The target was a 217-residue sequence from a Streptomyces sp. I6 protein with a rhamnogalacturonase A/B/epimerase-like pectate lyase domain.

Target sequence: MLGRETAMASSYWFNVMDYGATGNGSTDDTTAIQTAINAVPASGGTVVFPAGTYKISSALVVRSNLILQGVSDGSAVISQSSTTANGLSGSDITRLTIQDLRIQGPASGSGKGIVLTRTSNPATVSLAFARLTVRHFGGTGIDLSNPIVSTFDSVTSANNGNHGWDIRGVSGEPPGPAAPSSPATRTPSPTRDSASTPWPTAPSSAAPRTTAASATR

The starting design, a 91-residue helical minibinder: DNDDVAEIVQKLLRQVSRAMSSAGYSSEPLVLKFARLVEGDGSLADFIEFLEEVLEVLKEVAEETEDPDEIKMMIKQTEQLIQWIKVEQKQ

Computed backbone of the complex, before any changes:
Amino acid sequence: MLGRETAMASSYWFNVMDYGATGNGSTDDTTAIQTAINAVPASGGTVVFPAGTYKISSALVVRSNLILQGVSDGSAVISQSSTTANGLSGSDITRLTIQDLRIQGPASGSGKGIVLTRTSNPATVSLAFARLTVRHFGGTGIDLSNPIVSTFDSVTSANNGNHGWDIRGVSGEPPGPAAPSSPATRTPSPTRDSASTPWPTAPSSAAPRTTAASATR
Amino acid sequence: DNDDVAEIVQKLLRQVSRAMSSAGYSSEPLVLKFARLVEGDGSLADFIEFLEEVLEVLKEVAEETEDPDEIKMMIKQTEQLIQWIKVEQKQ
């Protein structure tokens, strides 16, 4: 029993199928998926969605230090069947990754795709959304309260009711190469940049210097 | 915990570095200071002090930059991260 109990307690990977999710598009997978999310330790972990369509009927409640990992956008689909429930909801989030997933609604109603709010934290901190589509919600696709230190790479909010994106407070991140699809307001991902210039003691230089020897984390 | 905060500060610093580079300025001195702070097991107070220096540098760059919008965005995010760390200290 030593290895089994300890291994399960220290697992960072939580496959929704192991918690009873079916991914068949018909069975209500809400409780199974939520149980997988809730099993993630406070220090963090990954909830994995194999290929399939996971029907839900109420919002999934996300939390800090969570990775939602699908197989790919379009192959791993969370499908909200309620016309009034959100896809994902969370509050006071720090460190949330959602990648290689599609989140879709019932194409009507008032529910929103992803809704991250704040009650006590001054910001939503360290989001990383990548290769993610949020579509077919009657309300806003992606609704974020004051996201900072966040990245959005190939994130599409499409065919949602009122707005593709609603971002309140400080803008999420500097401009970058990727843009949301129409009609969503784009929030580009930062461009990867390895160039640097000497610390300014004079007008700016056009010849950036690399800091690779000192940039370790 | 301090490792989580260090990771978030590092993410901010990468964004700051990109913004400064786009404006024609080197962030190397800040990157080196951050590396020393992490190697020395810096406290939350040390991270706040570092971010206050980042903020001073960004304000200087914004005054000298012809199109400072991206730098001003980084100033706002740095201020918000400082406040976030202060909340973490009380929890």

The site spanned target strands and loops, combining nonpolar Pro122, Val125, Ile148, Val149 and Trp199 with polar Ser126 and Asn146 and positively charged Arg95. The binder met it mainly through helices 1 and 4. No binding measurements enter here; all structures and outcomes were computed. Each design was built on and compared with the best so far, called the reference.

## Design 1

D3Y, V38I and Q77M came first. Verdict: a large predicted loss. Binder Gln77, on helix 4, had rested against target Ile148 and hydrogen-bonded to the Val149 backbone, while the other two positions had no stable contacts. Methionine cannot donate that bond, a plausible but unisolated cause, since the mutant could not be placed reliably.

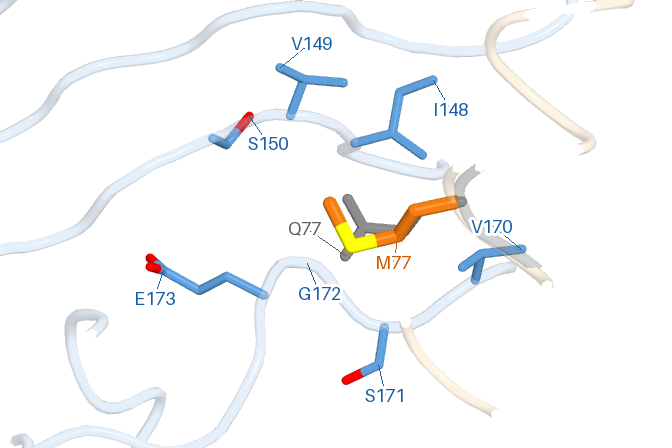
Q77M overlaid on the earlier pose near target Ile148 and Val149, with the old side chain gray, the new orange and target residues blue. Dashes in these pictures mark polar contacts in a single prediction; a bond that most other predictions lack is treated as absent in the text.

## Design 2

The binder with F34Y and L81Q was expected to bind far less avidly than the reference. No dependable binding geometry emerged. Binder Phe34 had not engaged the target, but Leu81 had lain against target Ile148, so a polar amide may have been unwelcome on that hydrophobic surface.

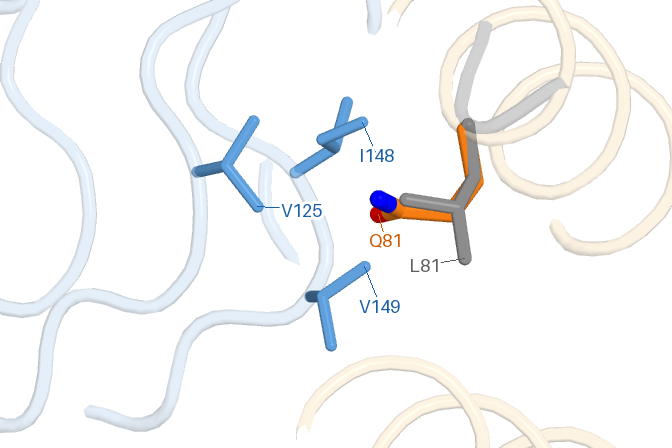
L81Q overlaid on the earlier pose beside target Val125, Ile148 and Val149.

## Design 3

Under M73F and K76N, both on helix 4, the modelled interface became stronger, and this design became the reference. Binder Met73 had only grazed target Ser171; in a different pose, Phe73 lay against target Trp199 and Pro200. Binder Asn76 gave up the lysine's contact with target Val170. Aromatic rings stack well on tryptophan and proline, which may explain the gain, although neither mutation was tested alone.

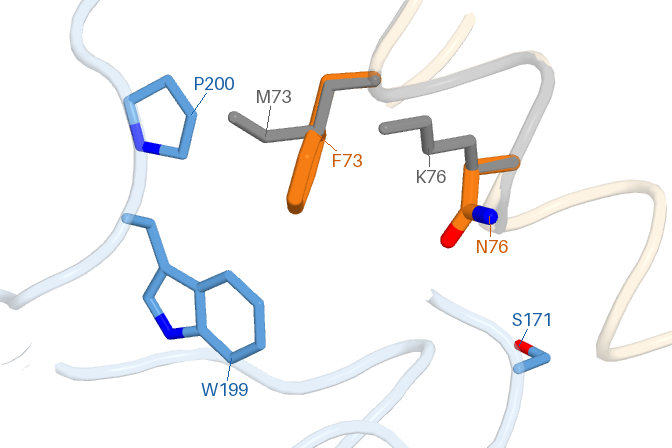
M73F and K76N near target Ser171, Trp199 and Pro200, with the old binder overlaid on the new pose.

## Design 4

D4Q and I8T altered helix 1. Verdict: a large predicted loss, with no trustworthy pose. Binder Asp4 had formed a salt bridge with target Arg95, and binder Ile8 had nestled among target Arg95, Val125, Ser126 and Val149. Removing both a charge and hydrophobic bulk probably undermined this anchor.

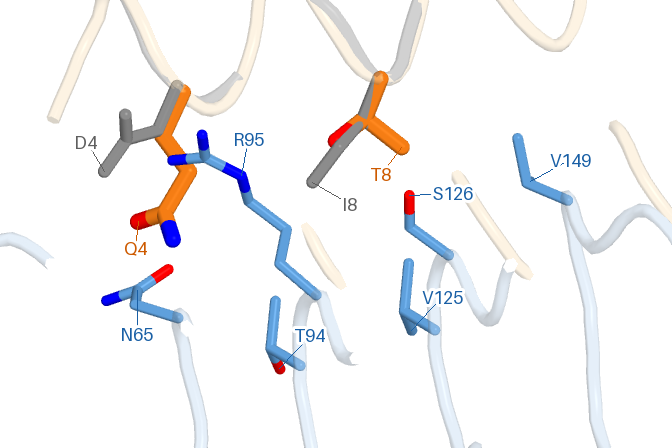
D4Q and I8T overlaid on the earlier pose near target Arg95, Val125 and Val149.

## Design 5

The binder with R18E and A35E was predicted to bind more avidly than the reference, and replaced it. Neither position, on helices 1 and 2 respectively, held a lasting target contact before or after. The pose shifted, binder Lys11 left target Thr151, and binder Phe73 now met target Ala179. The binder became more negative, but the contacts did not explain the gain.

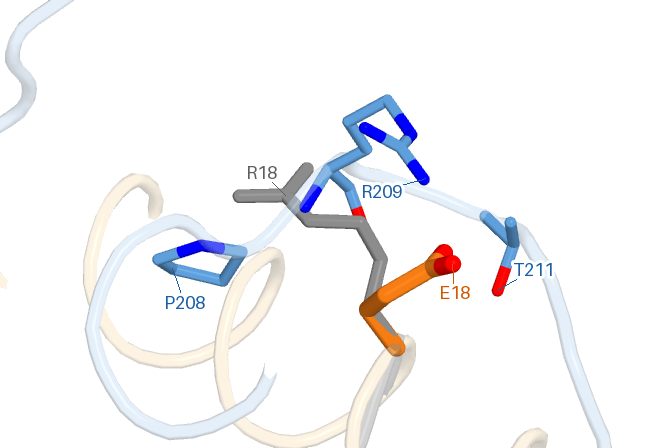
R18E near target Pro208, Arg209 and Thr211, with the old binder overlaid on the new pose.

## Design 6

Under F73I and N76L, the computed interface became weaker. Binder position 73 traded target Ala179 for Pro200, and binder Leu76 reached target Val170. However, binder Lys11 and Leu81 lost their packing against target Ser150 and Val149, respectively. Those losses, or the missing ring, may have outweighed the new contacts.

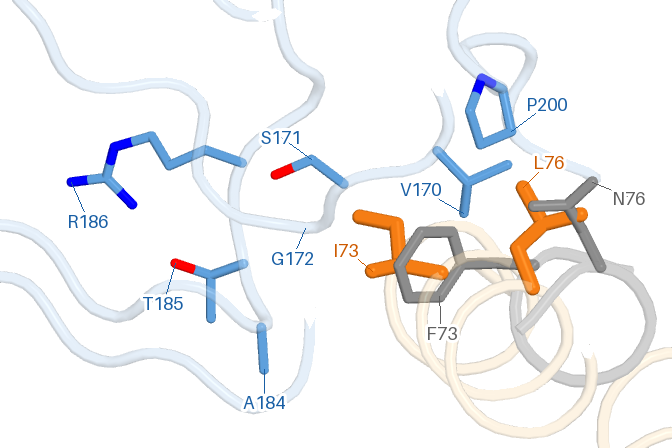
F73I and N76L with target Val170 and Pro200.

## Design 7

Next came R14A and G24W. Verdict: a predicted loss. Binder Arg14 had brushed target Arg209 and Thr210, which alanine did not. In a binder loop, Trp24 gained contacts with target Ser204, Ala206 and Pro208 that glycine had lacked. Extra contact was thus no guarantee of improvement; perhaps the loop needed glycine's flexibility.

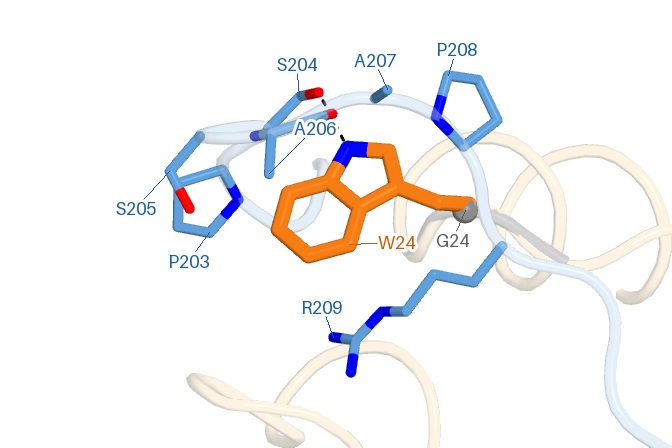
G24W near target Ser204, Ala206 and Pro208, with the old binder overlaid on the new pose.

## Design 8

The binder with E18R and F73M, two reversions, was expected to bind less avidly than the reference. Binder position 18 still had no regular partner, while Met73 merely skimmed target Pro174 and Pro175 in place of phenylalanine's contact with Ala179. This fitted an aromatic preference, though the charge reversal could also have mattered.

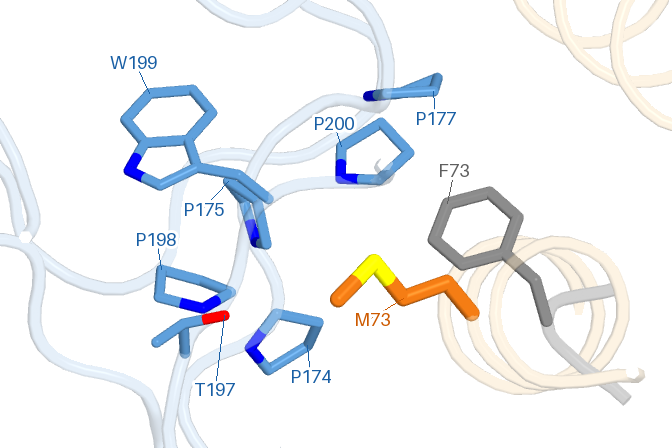
F73M with target Pro174, Pro175, Trp199 and Pro200.

## Design 9

Under K11R, N76G and E79K, the predicted interface became far weaker. Binder Lys11 had hydrogen-bonded to target Ser126 and the backbones of Leu127 and Val149, while lying along Val149 and Ser150. Arginine kept only the Ser126 bond, suggesting that its broader tip fitted poorly. Binder positions 76 and 79 remained unengaged, although glycine may have destabilized helix 4.

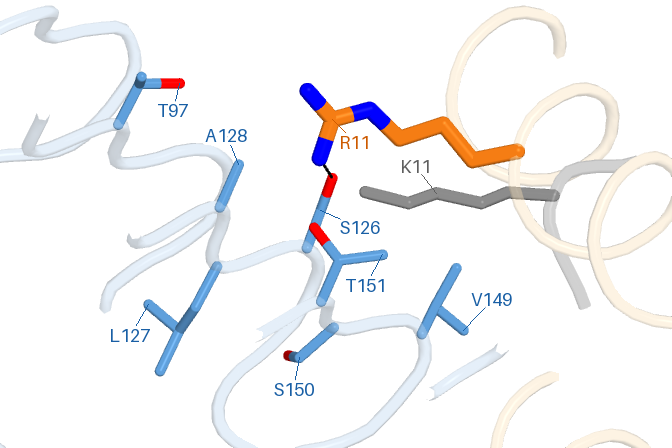
K11R with target Ser126, Leu127, Val149 and Ser150.

## Design 10

V57Q and W84N were assessed together. Verdict: a large predicted loss, without a credible pose. Binder Trp84 had covered target Thr94, Pro122 and Val125, a patch probably too broad for small, polar asparagine. Binder Val57 had no persistent target contact in the reference, but replacing it may have disturbed helix 3.

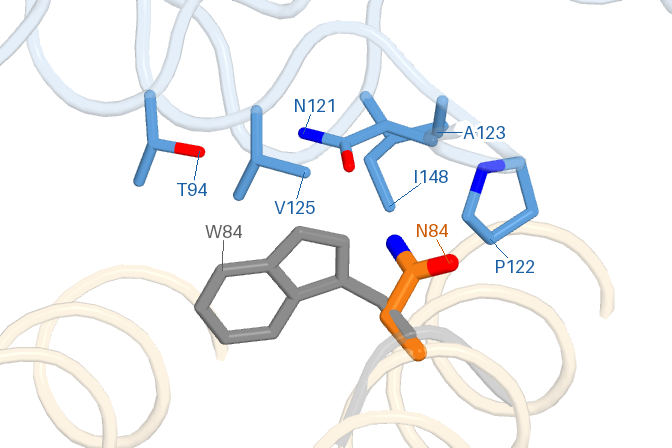
W84N overlaid on the earlier pose near target Thr94, Pro122 and Val125.

## Design 11

The binder with E7Q and E70Q was predicted to bind about as avidly as the reference, which was kept. At binder position 7, a hydrogen bond replaced the salt bridge to target Arg95, so that charge appeared dispensable. Binder position 70, previously free, made only glancing contact with target Pro200 and Thr201.

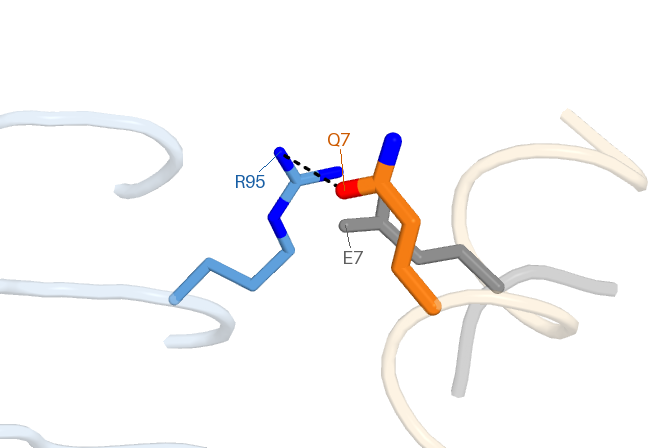
E7Q with target Arg95.

## Design 12

Under D69R, E70A and V87W, the modelled interface became stronger, and all three helix 4 mutations were carried forward. Binder Val87 had contacted only target Pro122, whereas tryptophan also reached Asn121. Its broad ring may have covered this loop better. Binder positions 69 and 70 had no consistent target partners before or after, but their charge changes could have contributed.

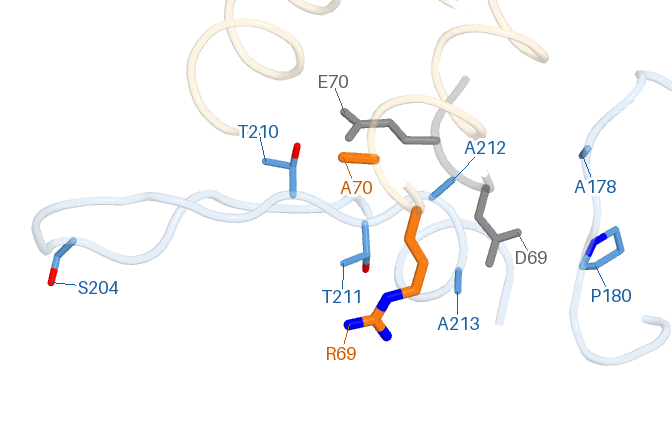
D69R and E70A with target residues including Ala178, Pro180 and Thr210.

## Design 13

F73W was paired with I75V. Verdict: predicted to be roughly neutral, leaving the reference unchanged. Binder Phe73, by now back against target Trp199 and Pro200, gave way to a tryptophan contacting Trp199 alone. Binder position 75 stayed out of the interface. Either aromatic ring apparently served.

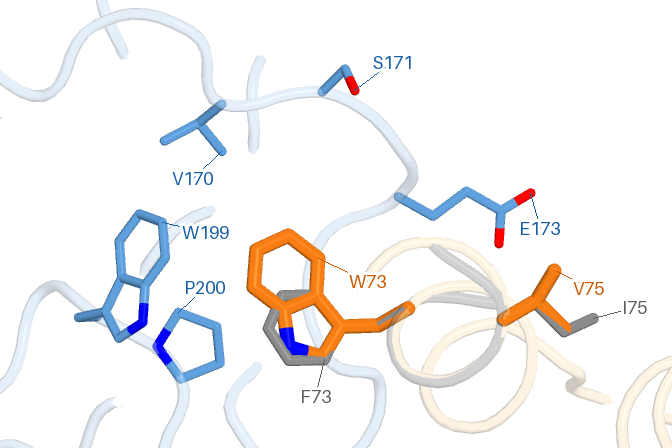
F73W and I75V with target Trp199 and Pro200, the old binder overlaid on the new pose.

## Design 14

The binder with K11Q and A19L was expected to bind less avidly than the reference. Binder Gln11 kept the hydrogen bond to target Ser126 but lost the Leu127 backbone bond and the packing along Val149, Ser150 and Thr151. Binder Leu19 newly reached target Ala202, apparently without compensating. Like arginine, glutamine failed to reproduce lysine's contacts.

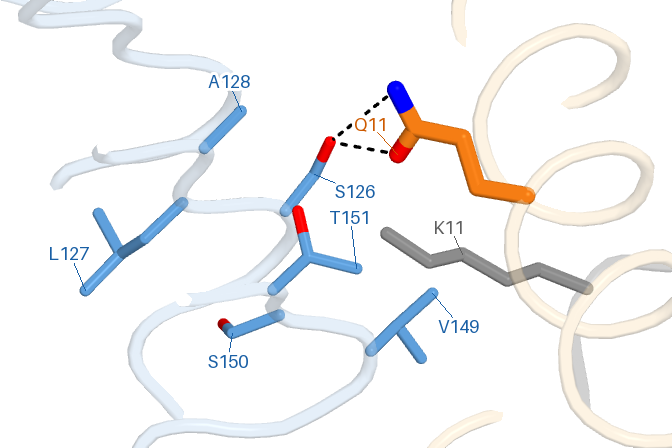
K11Q with target Ser126, Leu127 and Val149 through Thr151.

## Design 15

Under S22L, R69A and L81G, the computed interface became weaker. Binder Leu22 and Ala69 picked up target Pro203 and Glu173, respectively, amid other gains. But binder Leu81 had pressed against target Val149, whereas glycine scarcely reached Ile148, and binder Trp84 slipped off target Thr94 and Pro122. Glycine plausibly left a cavity or loosened helix 4.

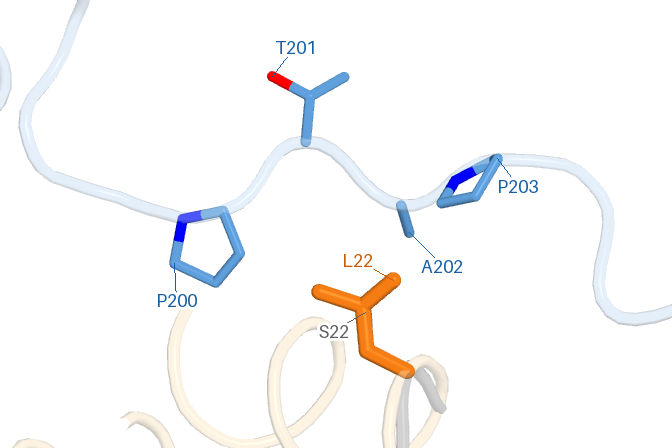
S22L near target Pro200 through Pro203, with the old binder overlaid on the new pose.

## Design 16

R69N was combined with F73W. Verdict: about neutral in prediction, so neither was kept. Binder position 69 still lacked a stable partner, while the ring at 73 moved from target Trp199 and Pro200 to Pro175, Ala179 and Pro180. This proline-rich region seemed to offer a ring several resting places.

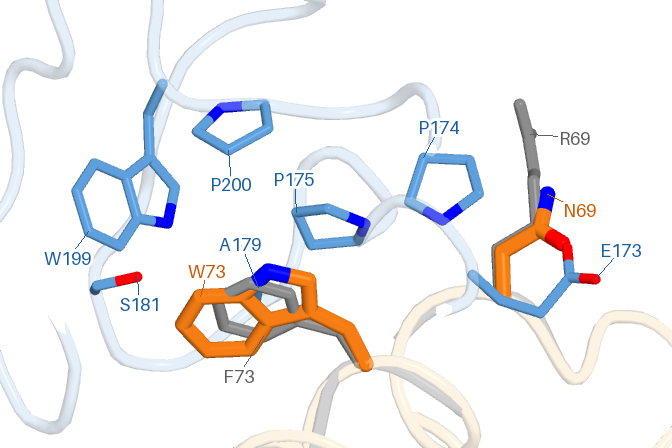
F73W and R69N with target Pro175, Ala179 and Trp199, the old binder overlaid on the new pose.

## What the predictions favored

Design 12 was best overall, with a confidently modelled interface and far better predicted binding than the start. It carried R18E, A35E, D69R, E70A, M73F, K76N and V87W.

Final sequence: DNDDVAEIVQKLLRQVSEAMSSAGYSSEPLVLKFERLVEGDGSLADFIEFLEEVLEVLKEVAEETEDPRAIKFMINQTEQLIQWIKWEQKQ

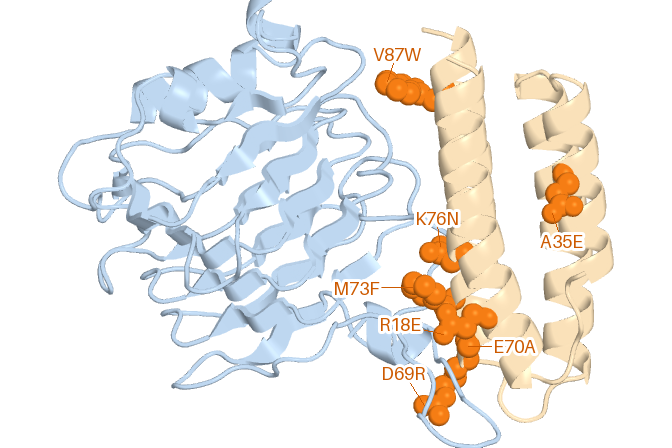
The final complex, with the target pale blue, the binder pale orange and side chains that differ from the start as orange spheres.

Because mutations always came in groups, preferences at single positions remained inferences. On binder helix 1, the predictions favored acidic Asp4 beside target Arg95, hydrophobic Ile8 against target Val125 and Val149, and lysine at 11 for bonding to target Ser126 and the Leu127 backbone. Binder position 7 accepted glutamate or glutamine. Binder Leu12, Gln15 and, on helix 4, Gln80 also made contacts but were never varied.

Elsewhere on helix 4, the predictions favored an aromatic ring at 73 for the target's proline-rich region, glutamine at 77 for the target Val149 backbone, hydrophobic leucine at 81, and tryptophans at 84 and 87 around target Pro122. They argued against small or polar replacements at binder positions 8, 81 and 84, and against trading the hydrogen bonds of Lys11 or Gln77 for nonpolar contact.